Student: Which surface of the target does this minibinder cover? The target is the plasmid stabilization protein ParE from Mesorhizobium.

Target sequence: MRHELTQPAERDIRDILRNSMQMFGPQQVRSYARIIERGLELVSEDPDRPGSIERDELAAGVRLLHLEIAARRRGGAAHCLYYMKGRLSDETIGVIVVRVLHERMEPRHRVIRALKNVARAKAGSPEIPDGDEPSSGPGSSFESS

Starting binder: FELEKFSIADLVFLLAAQNLLKRRVKDEEELRRKLKEYFGDEGEHIADYLINKLRKNKEEGVIKTKQGVFIARKVKVDGKEEIELSFEPKEEQ

Here is the predicted structure of the unmutated complex.
Amino acid sequence: MRHELTQPAERDIRDILRNSMQMFGPQQVRSYARIIERGLELVSEDPDRPGSIERDELAAGVRLLHLEIAARRRGGAAHCLYYMKGRLSDETIGVIVVRVLHERMEPRHRVIRALKNVARAKAGSPEIPDGDEPSSGPGSSFESS
Amino acid sequence: FELEKFSIADLVFLLAAQNLLKRRVKDEEELRRKLKEYFGDEGEHIADYLINKLRKNKEEGVIKTKQGVFIARKVKVDGKEEIELSFEPKEEQ
């Protein structure tokens, strides 16, 4: 099935890779980007795959995949995909990637806010800003207002 | 510049390019090393092209890529010839 990212999830990935460039340099950025891409492929191919975890307590249908599974080596990643099945922008059913959060970040409010932004976008309302909680560094010029 | 669709590959390329913005290197060997370091195999191809142009033009080499334009210019710093590498992102489509 296909996937789409919420705007918060896109910002999460941008911030993760920007921080990786600043901390570790360009080779690590390319390597971590491949890990993220593989994680997105895994959840798109089988949203209920082994190694994914139900997180319905965050919101109905939400699942978690730790990117270490996509890295296929110990300590290869520290971020989690939070995703669910849902209707994509082209009206087909697919995977919505809600957030990409560091494993140490508390997910509830971040996931809930991202889902509210999806609902507001469908209704034509302005996005609610992602709070000041870091999943990643400050947004770049990519952040919408 | 605005991405019409979110692309991790384009993001990685642009992040590397932003960190390479207006950098001086001592010679062609360092230019090749830096471009390979930042862009991998594609960086090596970019370097080969720029170096060839610098040798022919003697002042600057320019190569267009999907994401923008690399420019390498010969400059003099304290009587020594160096190379200034810069990147200009692609304008809107």

Tutor: Mainly two helices. The binder's Phe6, Ile8, Leu11, Val12 and Leu15 lie across target side chains including Ile13, Leu17, Val29 and Ala33, while its second helix meets Pro26 and Arg30. All structures and outcomes here are computed, so they may be mistaken.

Student: Does I8Y weaken or strengthen the association?

Tutor: It is predicted to weaken it greatly. Binder Ile8 nestles against the target's Ile13, Ala33 and Glu37. Tyrosine leaves Ala33 and reaches Leu40, suggesting that the ring is too long for this spot.

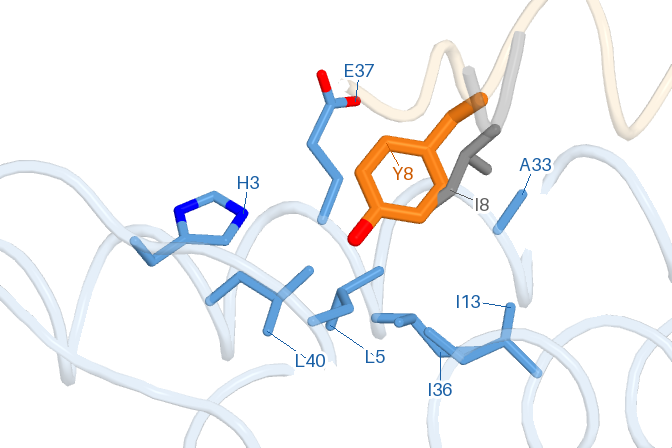
I8Y near target Ile13, Ala33, Glu37 and Leu40, with the old side chain gray, the new orange and target residues blue. Only one of the repeated predictions is pictured each time, with dashes for its possible hydrogen bonds; a bond that most other predictions lack is treated as absent in the text.

Student: Do F6Y and L15W together improve recognition?

Tutor: No, predicted recognition worsens sharply. Binder Phe6 lies against target Leu5, Glu10 and Ile13, and Leu15 against Leu17 and Arg18. The variant cannot be placed reliably, so neither change can be singled out.

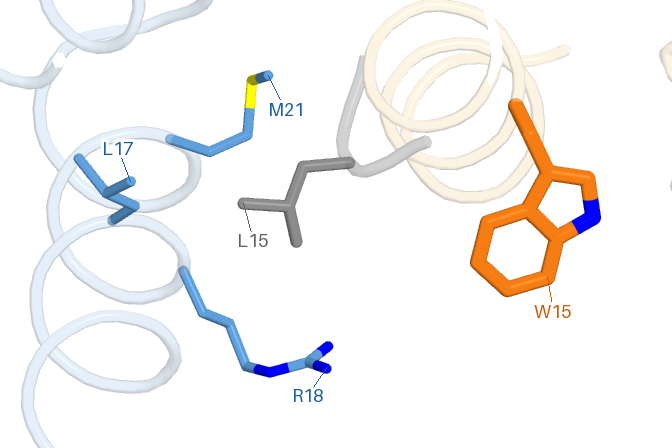
L15W, superimposed on the earlier pose, near target Leu17, Arg18 and Met21.

Student: Is L11Y an improvement on the baseline?

Tutor: Yes, a predicted improvement, and it becomes the baseline. This first-helix position gives up target Ile13, keeps Arg14 and Leu17, and gains a hydrogen bond to Arg14's backbone. A flat ring may suit those long side chains.

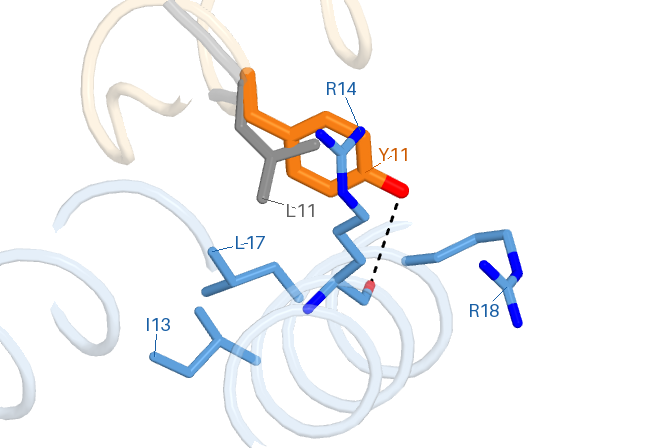
L11Y beside target Ile13, Arg14, Leu17 and Arg18.

Student: Would A9K be preferred?

Tutor: Yes, it is expected to bind better and is kept. Alanine and lysine both only graze target Glu37. Opposite charges may help, though the contacts do not establish that.

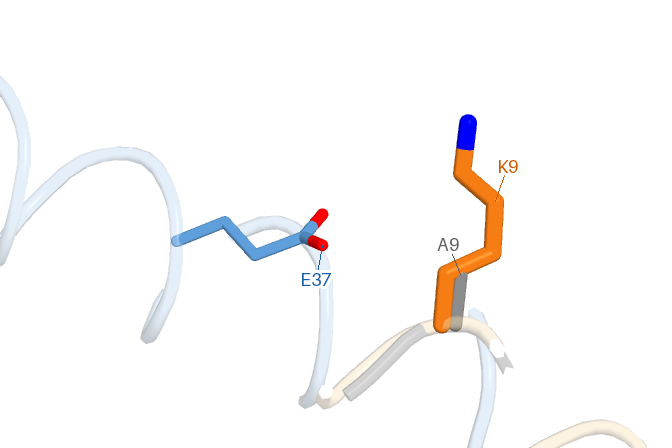
A9K near target Glu37.

Student: Does A16Q weaken or strengthen binding?

Tutor: It weakens predicted binding greatly. Binder Ala16 just brushes target Met21. Glutamine presses against Met21, Pro26 and Val29 and hydrogen-bonds to Pro26's backbone. Despite the added contacts, it may crowd the interface.

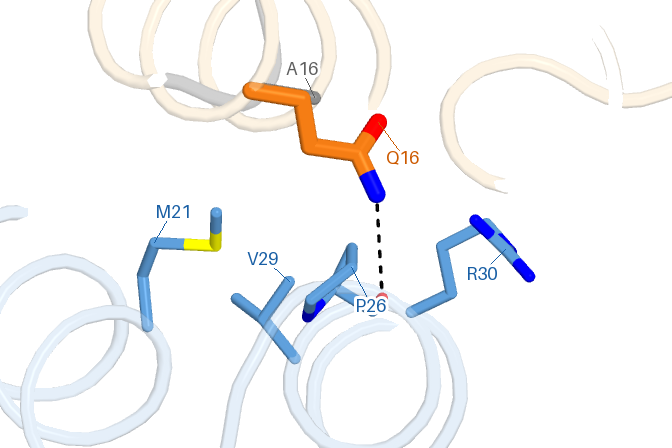
A16Q among target Met21, Pro26, Val29 and Arg30.

Student: Does E37Y in the binder improve recognition?

Tutor: No, predicted recognition is about unchanged, so it is set aside. This second-helix residue keeps its backbone hydrogen bond to target Arg30. The ring adds contact with Pro26, while binder Asn19 loses target Met21.

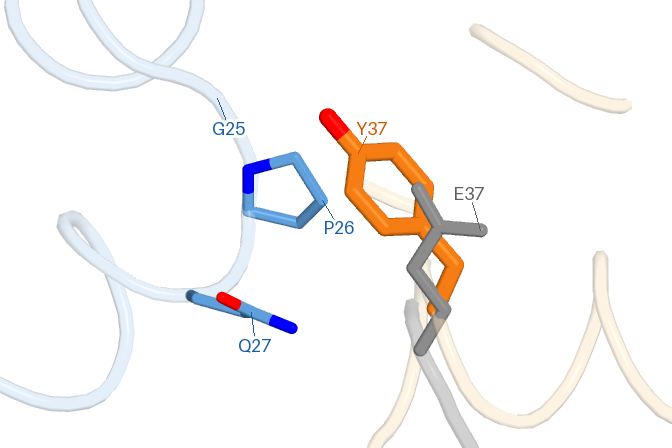
E37Y near target Gly25, Pro26 and Gln27.

Student: Is N52S an improvement?

Tutor: No, the two are predicted to be roughly equal. Neither residue, in the binder's third helix, has lasting contact with the target.

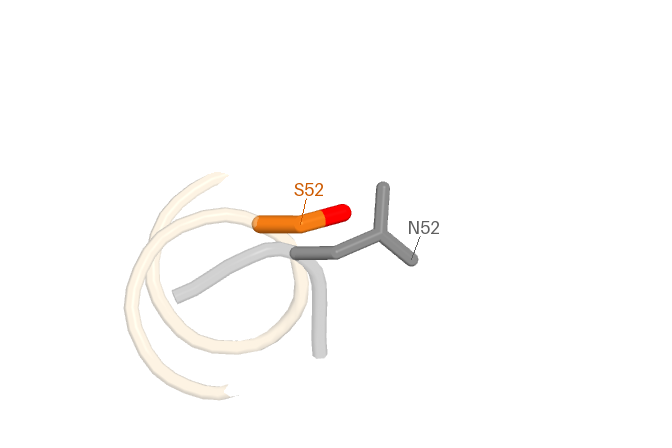
N52S, with no target residue close enough to draw.

Student: Would F6Y alone be preferred?

Tutor: No, the baseline is expected to bind better. In this baseline, the loop residue Phe6 fits against target Leu5, Glu10, Ile13 and Arg14. Tyrosine merely skims Arg14, perhaps because its polar hydroxyl cannot be accommodated where the ring sits.

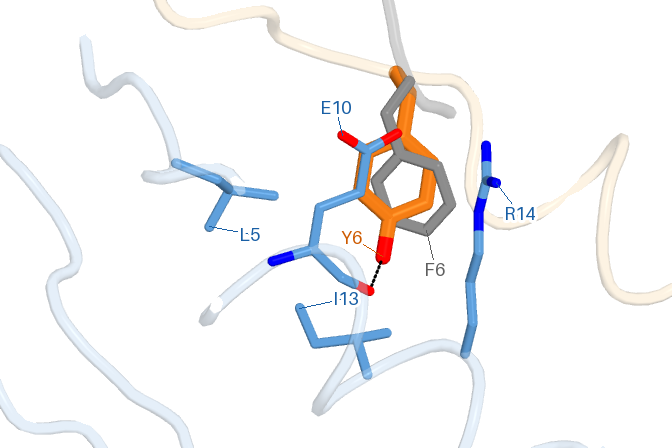
F6Y beside target Leu5, Glu10, Ile13 and Arg14.

Student: Do L21G and E37Y together weaken or strengthen the association?

Tutor: They are predicted to strengthen it, and both join the baseline. Binder Tyr37 again meets target Pro26 and keeps the backbone bond to Arg30. Binder position 21, in a loop, has no stable target contact before or after. Since E37Y alone was neutral, glycine probably matters, perhaps by easing the loop's turn, but it may need the tyrosine too.

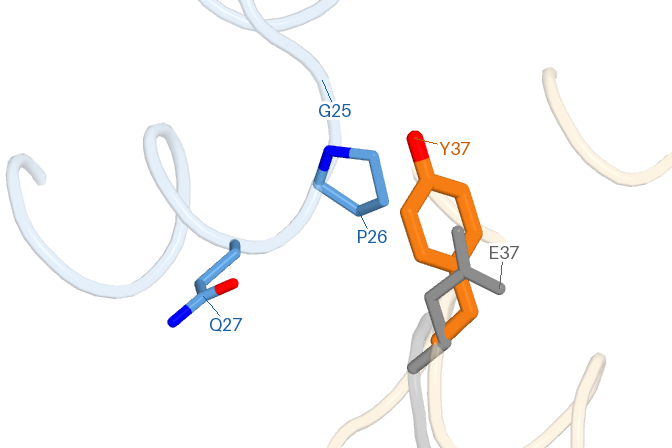
E37Y near target Gly25, Pro26 and Gln27.

Student: Does A16Q improve recognition on this baseline?

Tutor: No, predicted recognition worsens. Glutamine now contacts target Met21, Pro26 and Arg30, again bonding to Pro26's backbone. Binder Tyr11 loses its bond to Arg14's backbone, which would fit a bulkier residue nudging the helix.

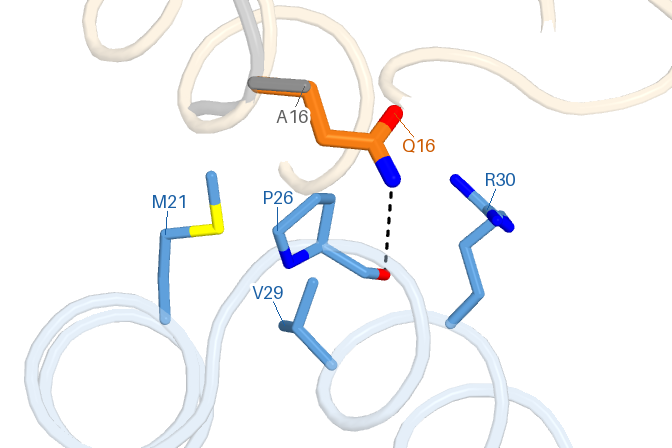
A16Q among target Met21, Pro26, Val29 and Arg30.

Student: Is A16Q with V62I an improvement?

Tutor: No, a predicted step backward. Binder Gln16 meets target Met21 and Arg30, Val12 gains target Leu17, and Tyr11 again loses its bond to Arg14. Position 62, on a binder strand, makes no consistent target contact, and isoleucine there does not rescue the glutamine.

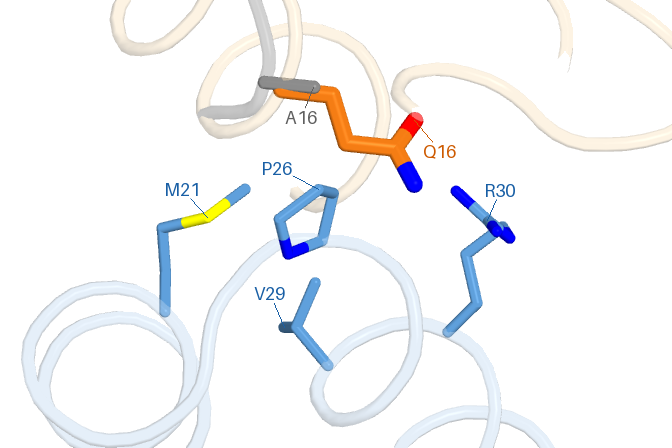
A16Q near target Met21, Pro26, Val29 and Arg30.

Student: Would E60S be preferred?

Tutor: No, neither is expected to bind better. It removes a negative charge from the same binder strand, where neither residue engages the target.

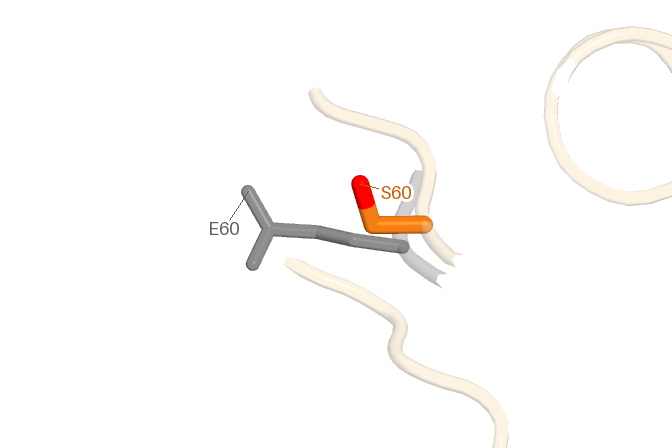
E60S, with no target residue within drawing range.

Student: Does N19A weaken or strengthen binding?

Tutor: Neither, by prediction. Alanine touches target Met21 as asparagine does, so the amide seems dispensable. Binder Tyr11 also loses its bond to Arg14's backbone, so that loss alone probably does not explain the Gln16 results.

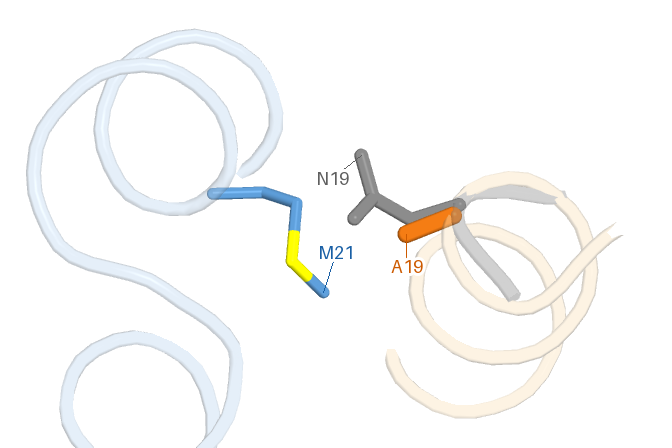
N19A beside target Met21.

Student: Does E92Q improve recognition?

Tutor: No, predicted recognition is unaffected. It neutralizes a charge in the binder's tail, which forms no persistent target contact either way.

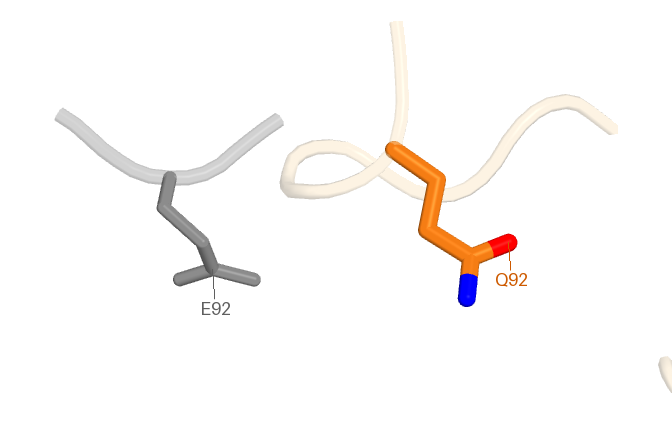
E92Q, with the old binder superimposed on the new pose and no target residue nearby.

Student: Is K74R an improvement?

Tutor: No, they are computed to be roughly equal. One positive side chain replaces another on the binder's third strand, and neither holds on to the target.

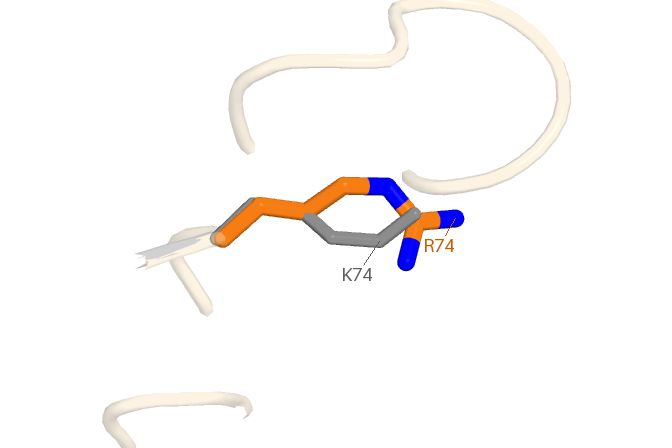
K74R, with the old binder superimposed on the new pose and no target residue nearby.

Student: Would E2Y be preferred?

Tutor: No, neither is expected to bind better. Glu2, near the binder's amino terminus, only grazes target Gln7, and tyrosine finds no regular partner.

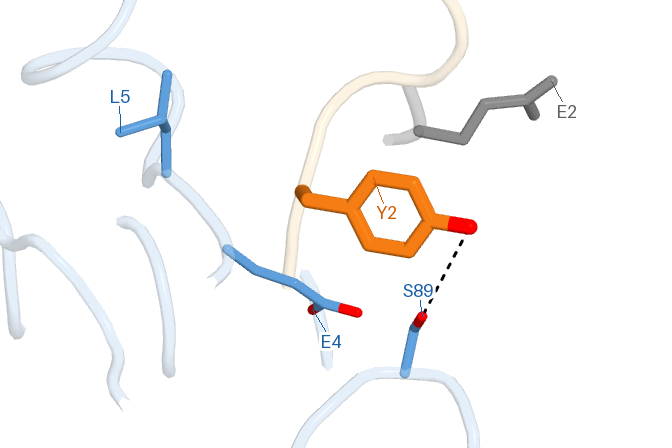
E2Y near target Glu4, Leu5 and Ser89, with the old binder superimposed on the new pose.

Student: Do F6Y and G40Q together weaken or strengthen the association?

Tutor: They weaken it in the prediction. In a binder loop, Gln40 rests against target Arg30 and hydrogen-bonds to it, where glycine hardly reaches. But Tyr6 again gives up target Leu5, Glu10 and Ile13, and the new bond apparently cannot compensate.

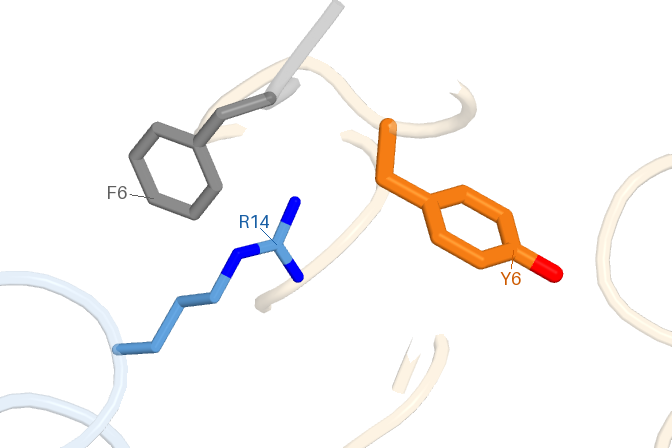
F6Y near target Arg14, with the old binder superimposed on the new pose.

Student: Does Y11F improve recognition?

Tutor: No, predicted recognition is about the same, so tyrosine stays. In this baseline it hydrogen-bonds to target Arg18 and Arg14's backbone. Phenylalanine forms neither bond but lies against Arg14, Leu17 and Arg18, suggesting that the ring supplies the advantage over leucine.

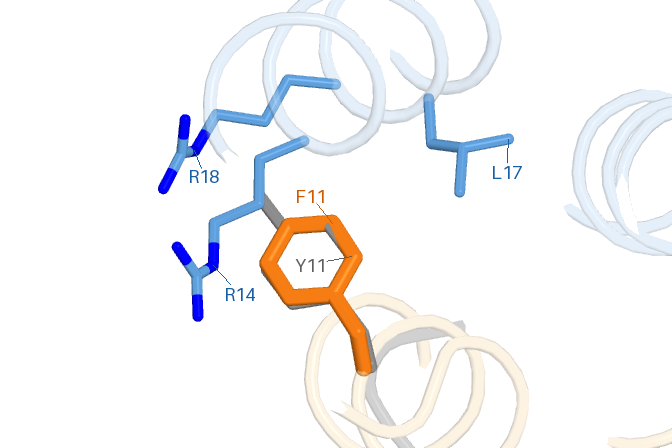
Y11F beside target Arg14, Leu17 and Arg18.

Student: Is L15E with A16L an improvement?

Tutor: No, a predicted step backward. Binder Glu15 loses leucine's contact with target Leu17 and only skims Arg18, despite their opposite charges. Leu16 pushes against Met21, Pro26 and Arg30, and binder Lys5 comes near the like-charged target Arg2. Lost nonpolar contact, crowding or repulsion could each contribute.

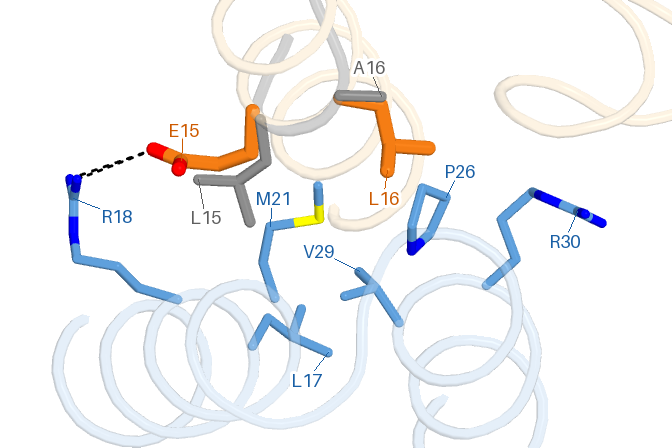
L15E and A16L near target Leu17, Arg18, Met21, Pro26, Val29 and Arg30.

Student: Which design is best overall?

Tutor: The one carrying A9K, L11Y, L21G and E37Y. It is predicted to bind far better than the start, with a confidently modelled interface.

Final binder: FELEKFSIKDYVFLLAAQNLGKRRVKDEEELRRKLKYYFGDEGEHIADYLINKLRKNKEEGVIKTKQGVFIARKVKVDGKEEIELSFEPKEEQ

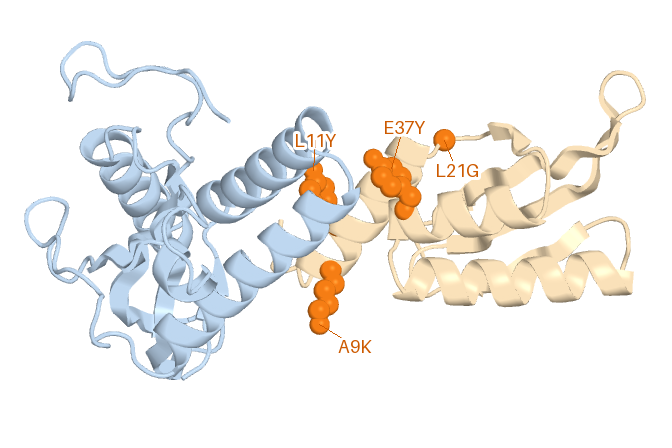
The final complex, with the target pale blue, the binder pale orange and side chains that differ from the start as orange spheres.

Student: What does this target want from a binder?

Tutor: The predictions favor a largely nonpolar face: Phe6 against target Leu5 and Ile13, Ile8 against Ile13 and Ala33, and an aromatic ring at binder position 11 along Arg14 and Leu17. Binder Val12 covers target Val29, and Leu15 covers Leu17. At the edges, they favor Lys9 near target Glu37, and Tyr37 paired with the binder's loop Gly21. Binder Tyr37 and Tyr38 both meet target Pro26 and bond to Arg30 through their backbones.

They disfavor tyrosine at binder positions 6 and 8 and, apparently, side chains bulkier than alanine at 16. Tryptophan and glutamate at 15 are suspect, though seen only alongside other changes. Extra contacts or hydrogen bonds alone do not ensure better predicted binding.